Engineer: The target, the GLUE N-terminal domain of zebrafish vacuolar protein-sorting-associated protein 36, is: MDRFMWTNGLLEMNETLVIQQRGVRLYDGEDKAKLDVGGVVLSTHRLLWRDQKNHECCICIPLSQVIFFEEQAAGIGKSAKIVIHLHP

The starting 63-residue minibinder is: GKKWSFRDLFRIILEIVVAIWRRSGGESEEEIAERIEEAAKRLLEEMPDIEEEPAELDLSVNS

In silico complex, binder last:
């Protein structure tokens, strides 16, 4: 487990869904090979990502652990990447 | 209104949510969640049309 926390994907009692989107690629770090495609859920408390191919694989990022995020250019003809920076 | 990609919507909501968490001092998680819910509700009520099939969204996580 690099920098992700594993979760069962269930929201807590006081946690509300804000937005969600399928078809999100998740990368681990700036240079690493891309991970698989999955669904992302942004809640009031966490950012959750569930692997489309392996639904047992769900990770979360507590929003309190986010230092900042930025949009990183991916190259000509490619979508920009949102890079989320966490506390070490 | 104008049409937005999901990436635009995601970025704006993420910015608001992170800002609320970073500005919270002494507040409980319940109070933070209420502020986020209120802000998100307001944004979504005023939200322009979103593309049905958004362009690719790529996330990278670094620590």

Where do they meet?

Analyst: The binder's first helix lies on a hydrophobic patch including the target's I19, L42, F69 and I82. Its second helix touches the target's T16 and T44, and its strand pairs with two target strands, around R25 and I84. I'll identify binder residues by position, so names like I82 always mean the target. All structures and binding outcomes here are computer predictions, not measurements.

Engineer: In the first trial, how do F to I at position 10, D to Q at 58 and N to W at 62 affect recognition?

Analyst: Predicted recognition is essentially unchanged, so the starting design stays. The smaller side chain at 10 loses I19 and L47, while glutamine hydrogen-bonds to K81 and tryptophan reaches I67 and F68. The binder shifts, and gains may offset losses.

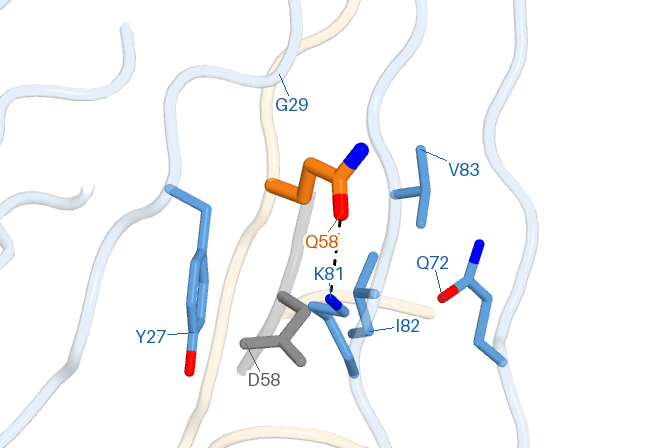
D to Q at position 58, old side chain gray and new orange, with target residues including Y27, K81 and V83 in blue. Each close-up shows one of several predicted models, with close polar atoms joined by dashes; the text counts only contacts that most of the models share.

Engineer: True or false: V to A at position 17, E to I at 37 and V to P at 61 weaken binding.

Analyst: False; modelled binding holds level, and they aren't kept. Alanine only grazes L63, and isoleucine trades a hydrogen bond to T16 for contact with T44. Proline, lacking an amide hydrogen, loses backbone pairing with Y27 and G29 as the binder shifts.

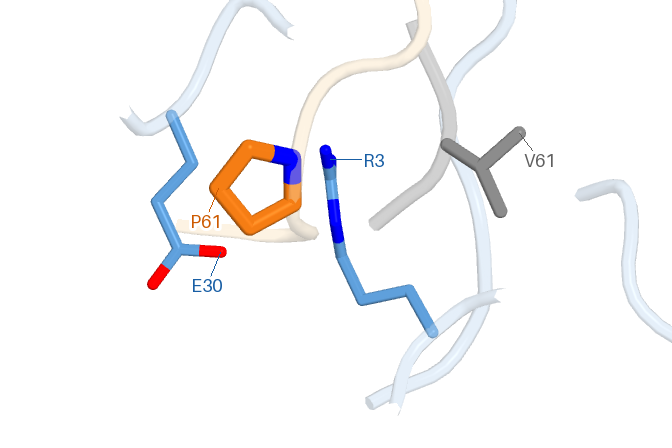
V to P at position 61, with the target's R3 and E30.

Engineer: What affinity change is expected from E to Q at position 30, I to F at 36, E to S at 37 and A to D at 40?

Analyst: A large predicted decrease. The binder can't be placed reliably, so no new contacts explain it. Positions 36 and 37 previously met T44 and T16. Added bulk or charge might disturb the second helix, but no single mutation can be blamed.

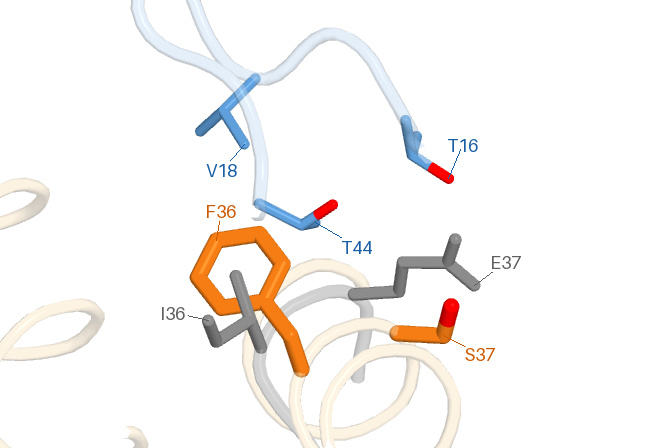
I to F at position 36 and E to S at 37, with the target's T16, V18 and T44.

Engineer: Suppose D to E at position 8, E to D at 56 and D to E at 58 are present. Is it a poorer binder?

Analyst: No, a slightly better one in prediction, and it becomes the best design so far. The longer side chain at 58 hydrogen-bonds to Y27 and reaches S79, perhaps outweighing the salt bridge to R25 lost at 56. Position 8 has no stable contact either way.

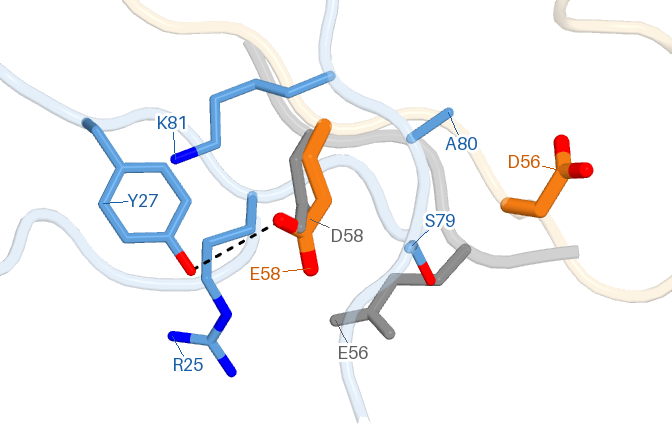
D to E at position 58 and E to D at 56, with the target's R25, Y27 and S79.

Engineer: After V to I at position 18, E to P at 52 and S to N at 63, does binding go down?

Analyst: No, computed binding stays level, so nothing carries forward. Isoleucine adds F69 to its contact with V66, and asparagine exchanges a hydrogen bond to E30 for contact with L86. Position 52 stays off the interface.

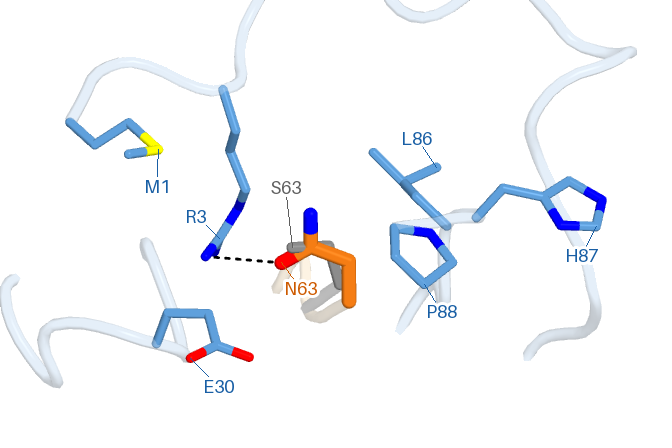
S to N at position 63, with the target's R3, E30 and L86.

Engineer: What happens to recognition with R to F at position 7, E to F at 37 and S to N at 63?

Analyst: It is predicted to suffer. Position 7 loses its salt bridge to E71, and 37 its hydrogen bond to T16. Both rings still touch the target, but may be poorly suited to these partly polar surroundings.

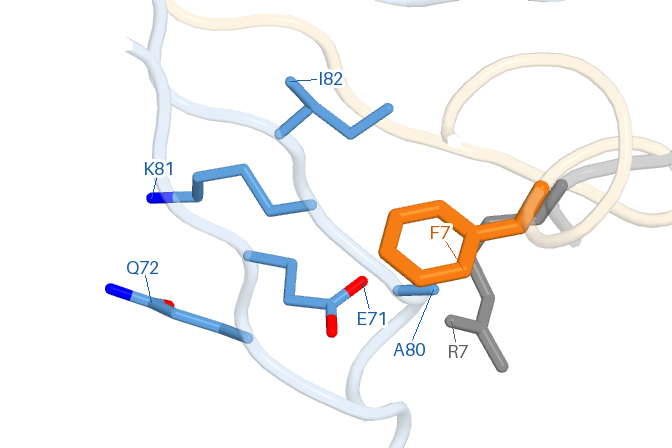
R to F at position 7, with the target's E71, A80, K81 and I82.

Engineer: True or false: with A to L at position 55, E to L at 58 and L to V at 59, binding falls below the best design so far.

Analyst: False; predicted binding matches it, without replacing it. Leucine at 55 settles against V24 and I82 and pairs with R25, while 59 moves along to F4, I61 and L86, suggesting that the strand slides. Position 58 loses its hydrogen bond to Y27 but adds backbone pairing with I84.

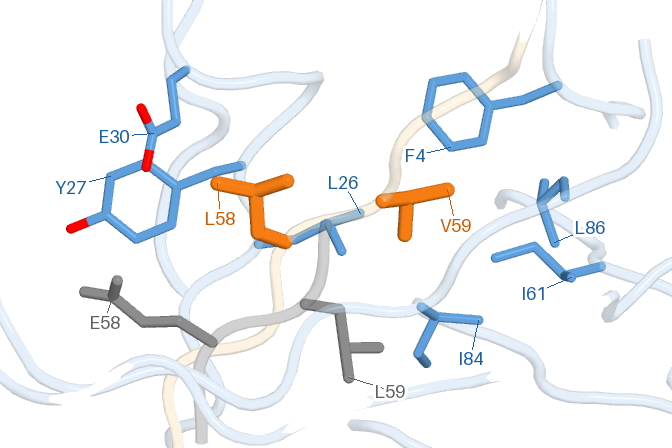
L to V at position 59 and E to L at 58, with the target's F4, Y27, I61 and L86.

Engineer: How should affinity change with F to L at position 6, R to L at 11, and S to D at both 60 and 63?

Analyst: Hardly at all, by the prediction, so these are left behind. Positions 6 and 11 let go of Q20 and F69, respectively. The aspartates gain salt bridges to K81 and R3, though the one at 63 also approaches the acidic D2 and E30, which may cancel some benefit.

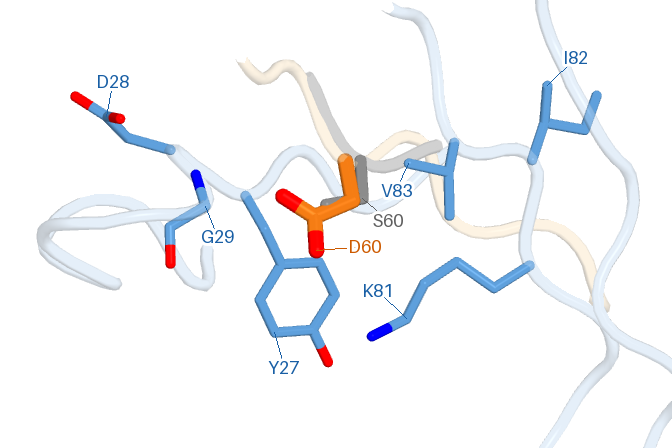
S to D at position 60, with the target's Y27, G29 and K81.

Engineer: Would V to A at position 18, A to R at 33 and E to D at 58 make a poorer binder?

Analyst: Yes, a poorer one as modelled. Alanine still touches V66, arginine adds N14 and H45, and aspartate swaps the Y27 hydrogen bond for a salt bridge to R25. The first helix loses some contact with V18, I19 and Q20, which may outweigh those gains.

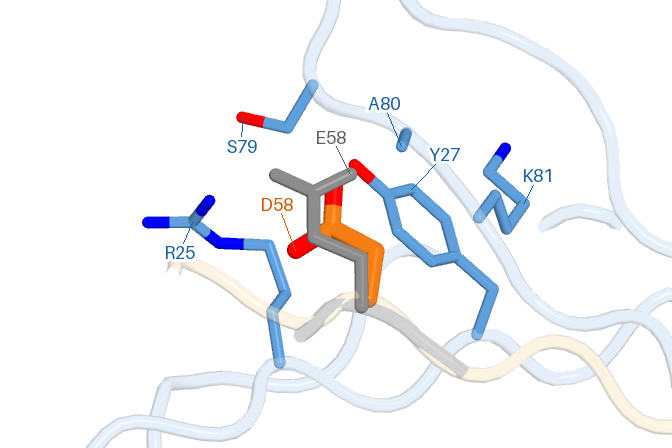
E to D at position 58, with the target's R25, Y27 and K81.

Engineer: Does binding drop after R to K at position 11, E to L at 58 and S to N at 63?

Analyst: No, it is predicted to hold steady, and they aren't adopted. Lysine gains a salt bridge to E71, leucine again trades the Y27 hydrogen bond for pairing with I84, and asparagine keeps E30 but loses R3.

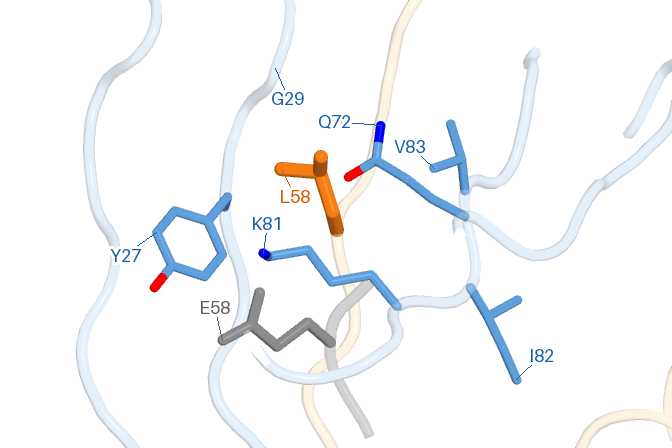
E to L at position 58, with the target's Y27, K81 and I82.

Engineer: How does recognition respond to R to K at position 11, A to L at 55, S to R at 60 and V to L at 61?

Analyst: Modelled recognition improves slightly, and all four carry forward. Lysine forms a salt bridge with E71, and position 55, previously just brushing G23, meets V24 and I82. Backbone pairing at 60 moves from I82 and I84 to I84 and L86, while 61 gives up its pairing but still touches F4 and L86. The strand appears to slide by two residues; no mutation earns the credit alone.

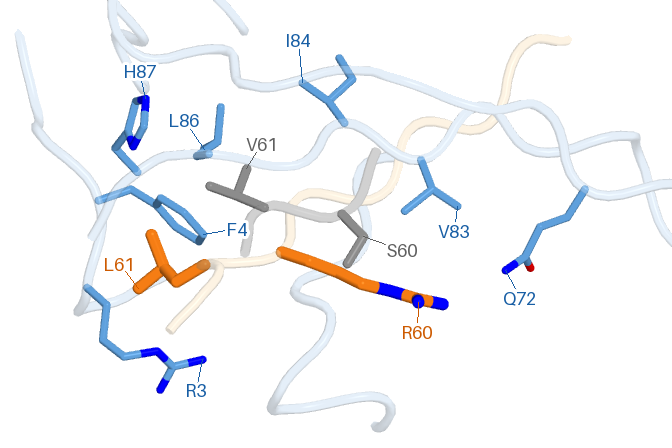
V to L at position 61 and S to R at 60, with the target's F4, V83, I84 and L86.

Engineer: True or false: K to P at position 2, E to R at 15 and E to A at 30 reduce binding.

Analyst: False; predicted binding is stronger, making this the best design so far. The contacts don't explain why: position 15 rests against F69 before and after, and neither the proline nor the alanine makes a lasting contact.

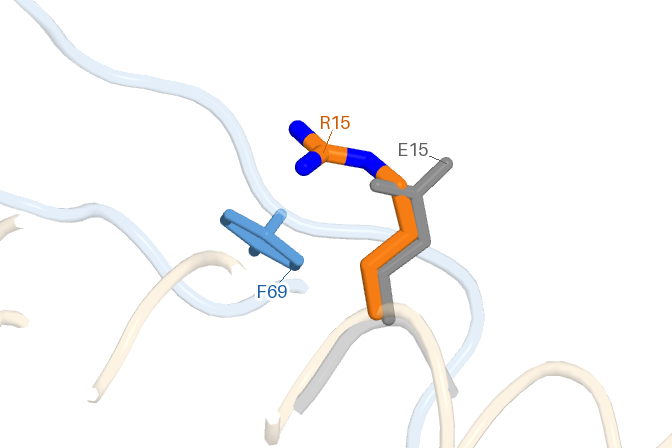
E to R at position 15, with the target's F69.

Engineer: What is the expected affinity change for V to I at position 18, I to V at 36 and L to I at 57?

Analyst: None to speak of is expected, so they aren't retained. Position 18 adds F69, 36 keeps T44, and 57 exchanges I82 for L26 and I84. These sites seem to tolerate similar hydrophobic side chains.

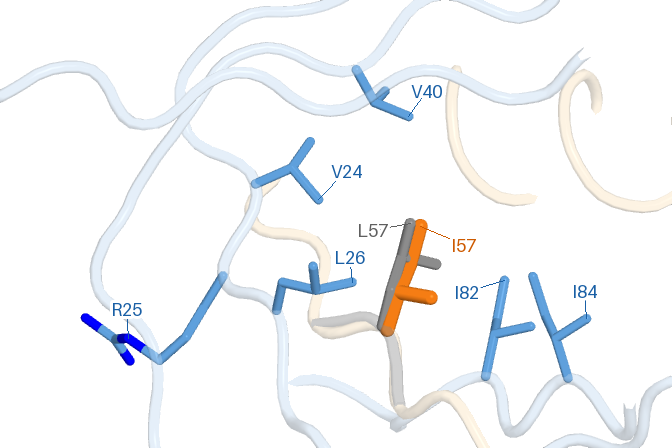
L to I at position 57, with the target's V24, L26, I82 and I84.

Engineer: Suppose we have A to N at position 33, R to V at 60 and S to Y at 63. Is binding poorer?

Analyst: Yes, the prediction is poorer. Asparagine leaves T44 to hydrogen-bond with H45, valine touches H85 instead of V83, and tyrosine reaches P88. The cost may lie in hydrophobic contacts lost elsewhere, between position 14 and I84 and between 21 and L63.

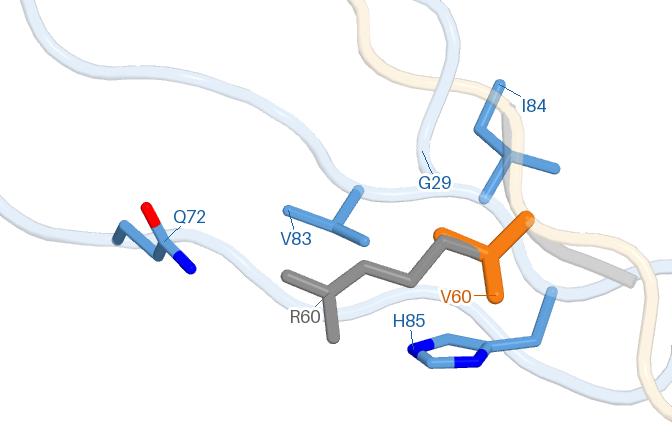
R to V at position 60, with the target's V83, I84 and H85.

Engineer: After E to N at position 37, L to W at 61 and S to T at 63, does binding decline?

Analyst: Yes, computed binding goes down. Asparagine keeps the hydrogen bond to T16 but loses the packing, and threonine stays free. Tryptophan adds F4 and E30, yet position 14 again loses I84, so extra contact near the tail may not repay losses along the helices.

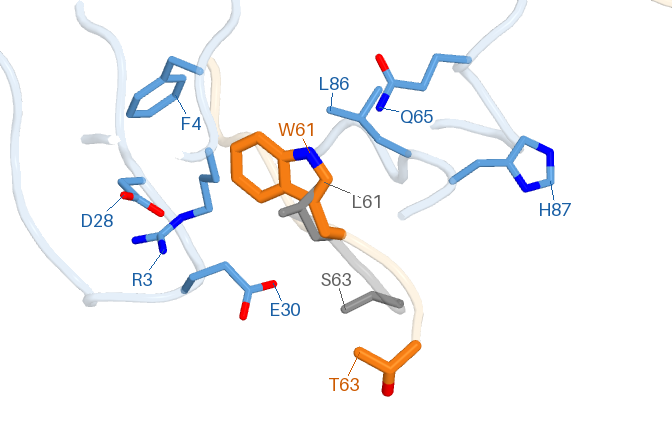
L to W at position 61 and S to T at 63, with the target's R3, F4, E30 and L86.

Engineer: What do E to A at position 37, E to P at 52 and L to I at 57 do to recognition?

Analyst: It looks much the same in the model, and the best design so far stands. Alanine loses T16, proline draws back from Q21, and isoleucine again finds L26 and I84. The T16 hydrogen bond appears dispensable.

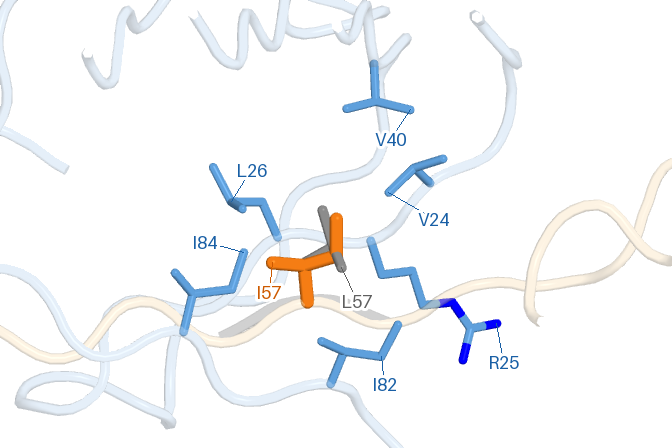
L to I at position 57, with the target's V24, R25, L26 and I84.

Engineer: True or false: R to G at position 15, E to I at 53, L to E at 57 and E to D at 58 weaken binding.

Analyst: True; predicted binding is far weaker. Glutamate at 57 loses V24, I82 and backbone pairing with Y27, plausibly because charge is unwelcome in that hydrophobic groove. Glycine nearly loses F69 and may loosen the helix, while 53 loses its hydrogen bond to Q21. Aspartate gains polar contacts but stops pairing with I84. Any of these could contribute.

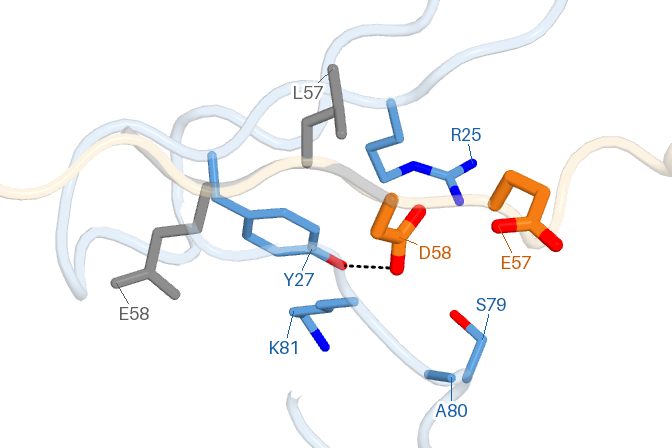
E to D at position 58 and L to E at 57, with the target's R25, Y27, S79 and K81.

Engineer: What affinity change should follow E to D at position 29, A to G at 33, I to V at 36 and D to E at 49?

Analyst: Essentially none is predicted, and none is kept. Position 29 gains a backbone hydrogen bond to H45, glycine mostly releases T44, and valine holds on to it. Position 49 remains outside the interface.

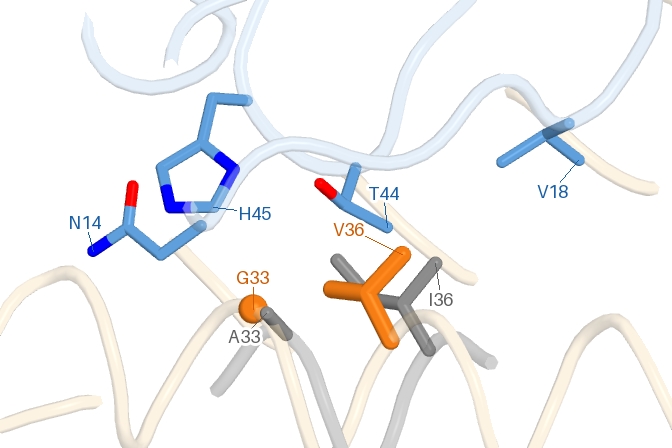
A to G at position 33 and I to V at 36, with the target's T44 and H45.

Engineer: Would a trial with L to I at position 14, I to T at 36 and E to N at 53 give a poorer binder?

Analyst: Yes, it is predicted to be poorer. The binder shifts, and position 14 keeps F69 but loses L42 and I84, perhaps because isoleucine branches closer to the backbone. Threonine still meets T44, while 53 loses its hydrogen bond to Q21.

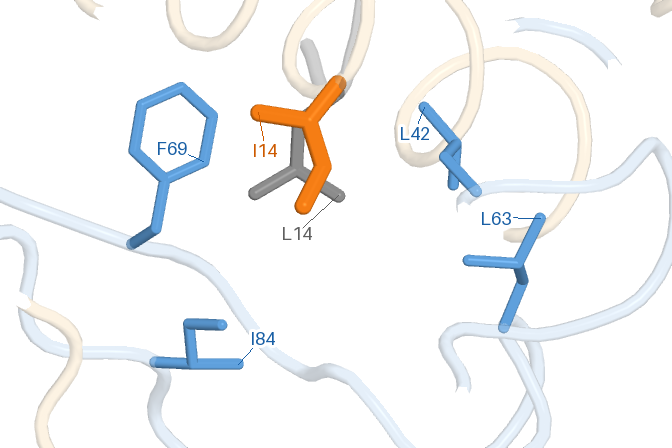
L to I at position 14, with the target's L42, F69 and I84.

Engineer: Which design is best overall?

Analyst: The one combining the mutations of trials 4, 11 and 12: GPKWSFRELFKIILRIVVAIWRRSGGESEAEIAERIEEAAKRLLEEMPDIEEEPLDLELRLNS

It is predicted to bind far better than the starting design, with moderate confidence in its interface.

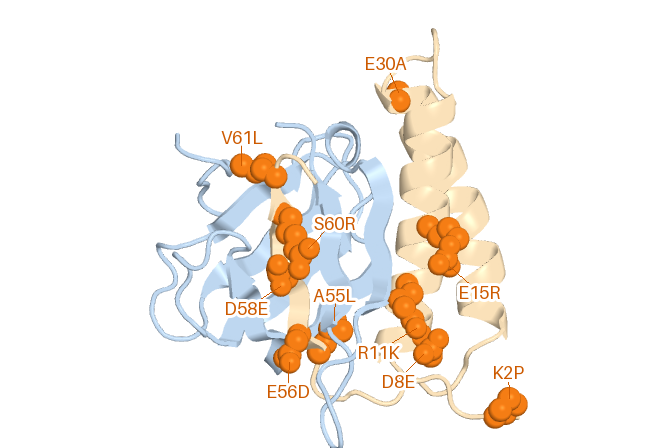
The final complex, target pale blue and binder pale orange, with side chains that differ from the start as orange spheres.

Engineer: So what does this target want from a binder?

Analyst: The predictions favor a hydrophobic helix face: phenylalanines at 6 and 10, isoleucine at 13 and leucine at 14 over I19, L42, F69 and I82, with tryptophan at 21 against H45 and L63. Lysine at 11 complements E71, and arginine is accommodated at 15. They also favor a strand paired on both edges, with aliphatic side chains at 55, 57, 59 and 61. Position 58 is more permissive, accepting glutamate or leucine.

Because mutations come in groups, the cautions are inferences. Avoid charge at 57, glycine at 15 and changes that pull position 14 off I84. Keep 33 small and 36 aliphatic, and don't assume that a bulkier side chain helps just because it touches more of the target.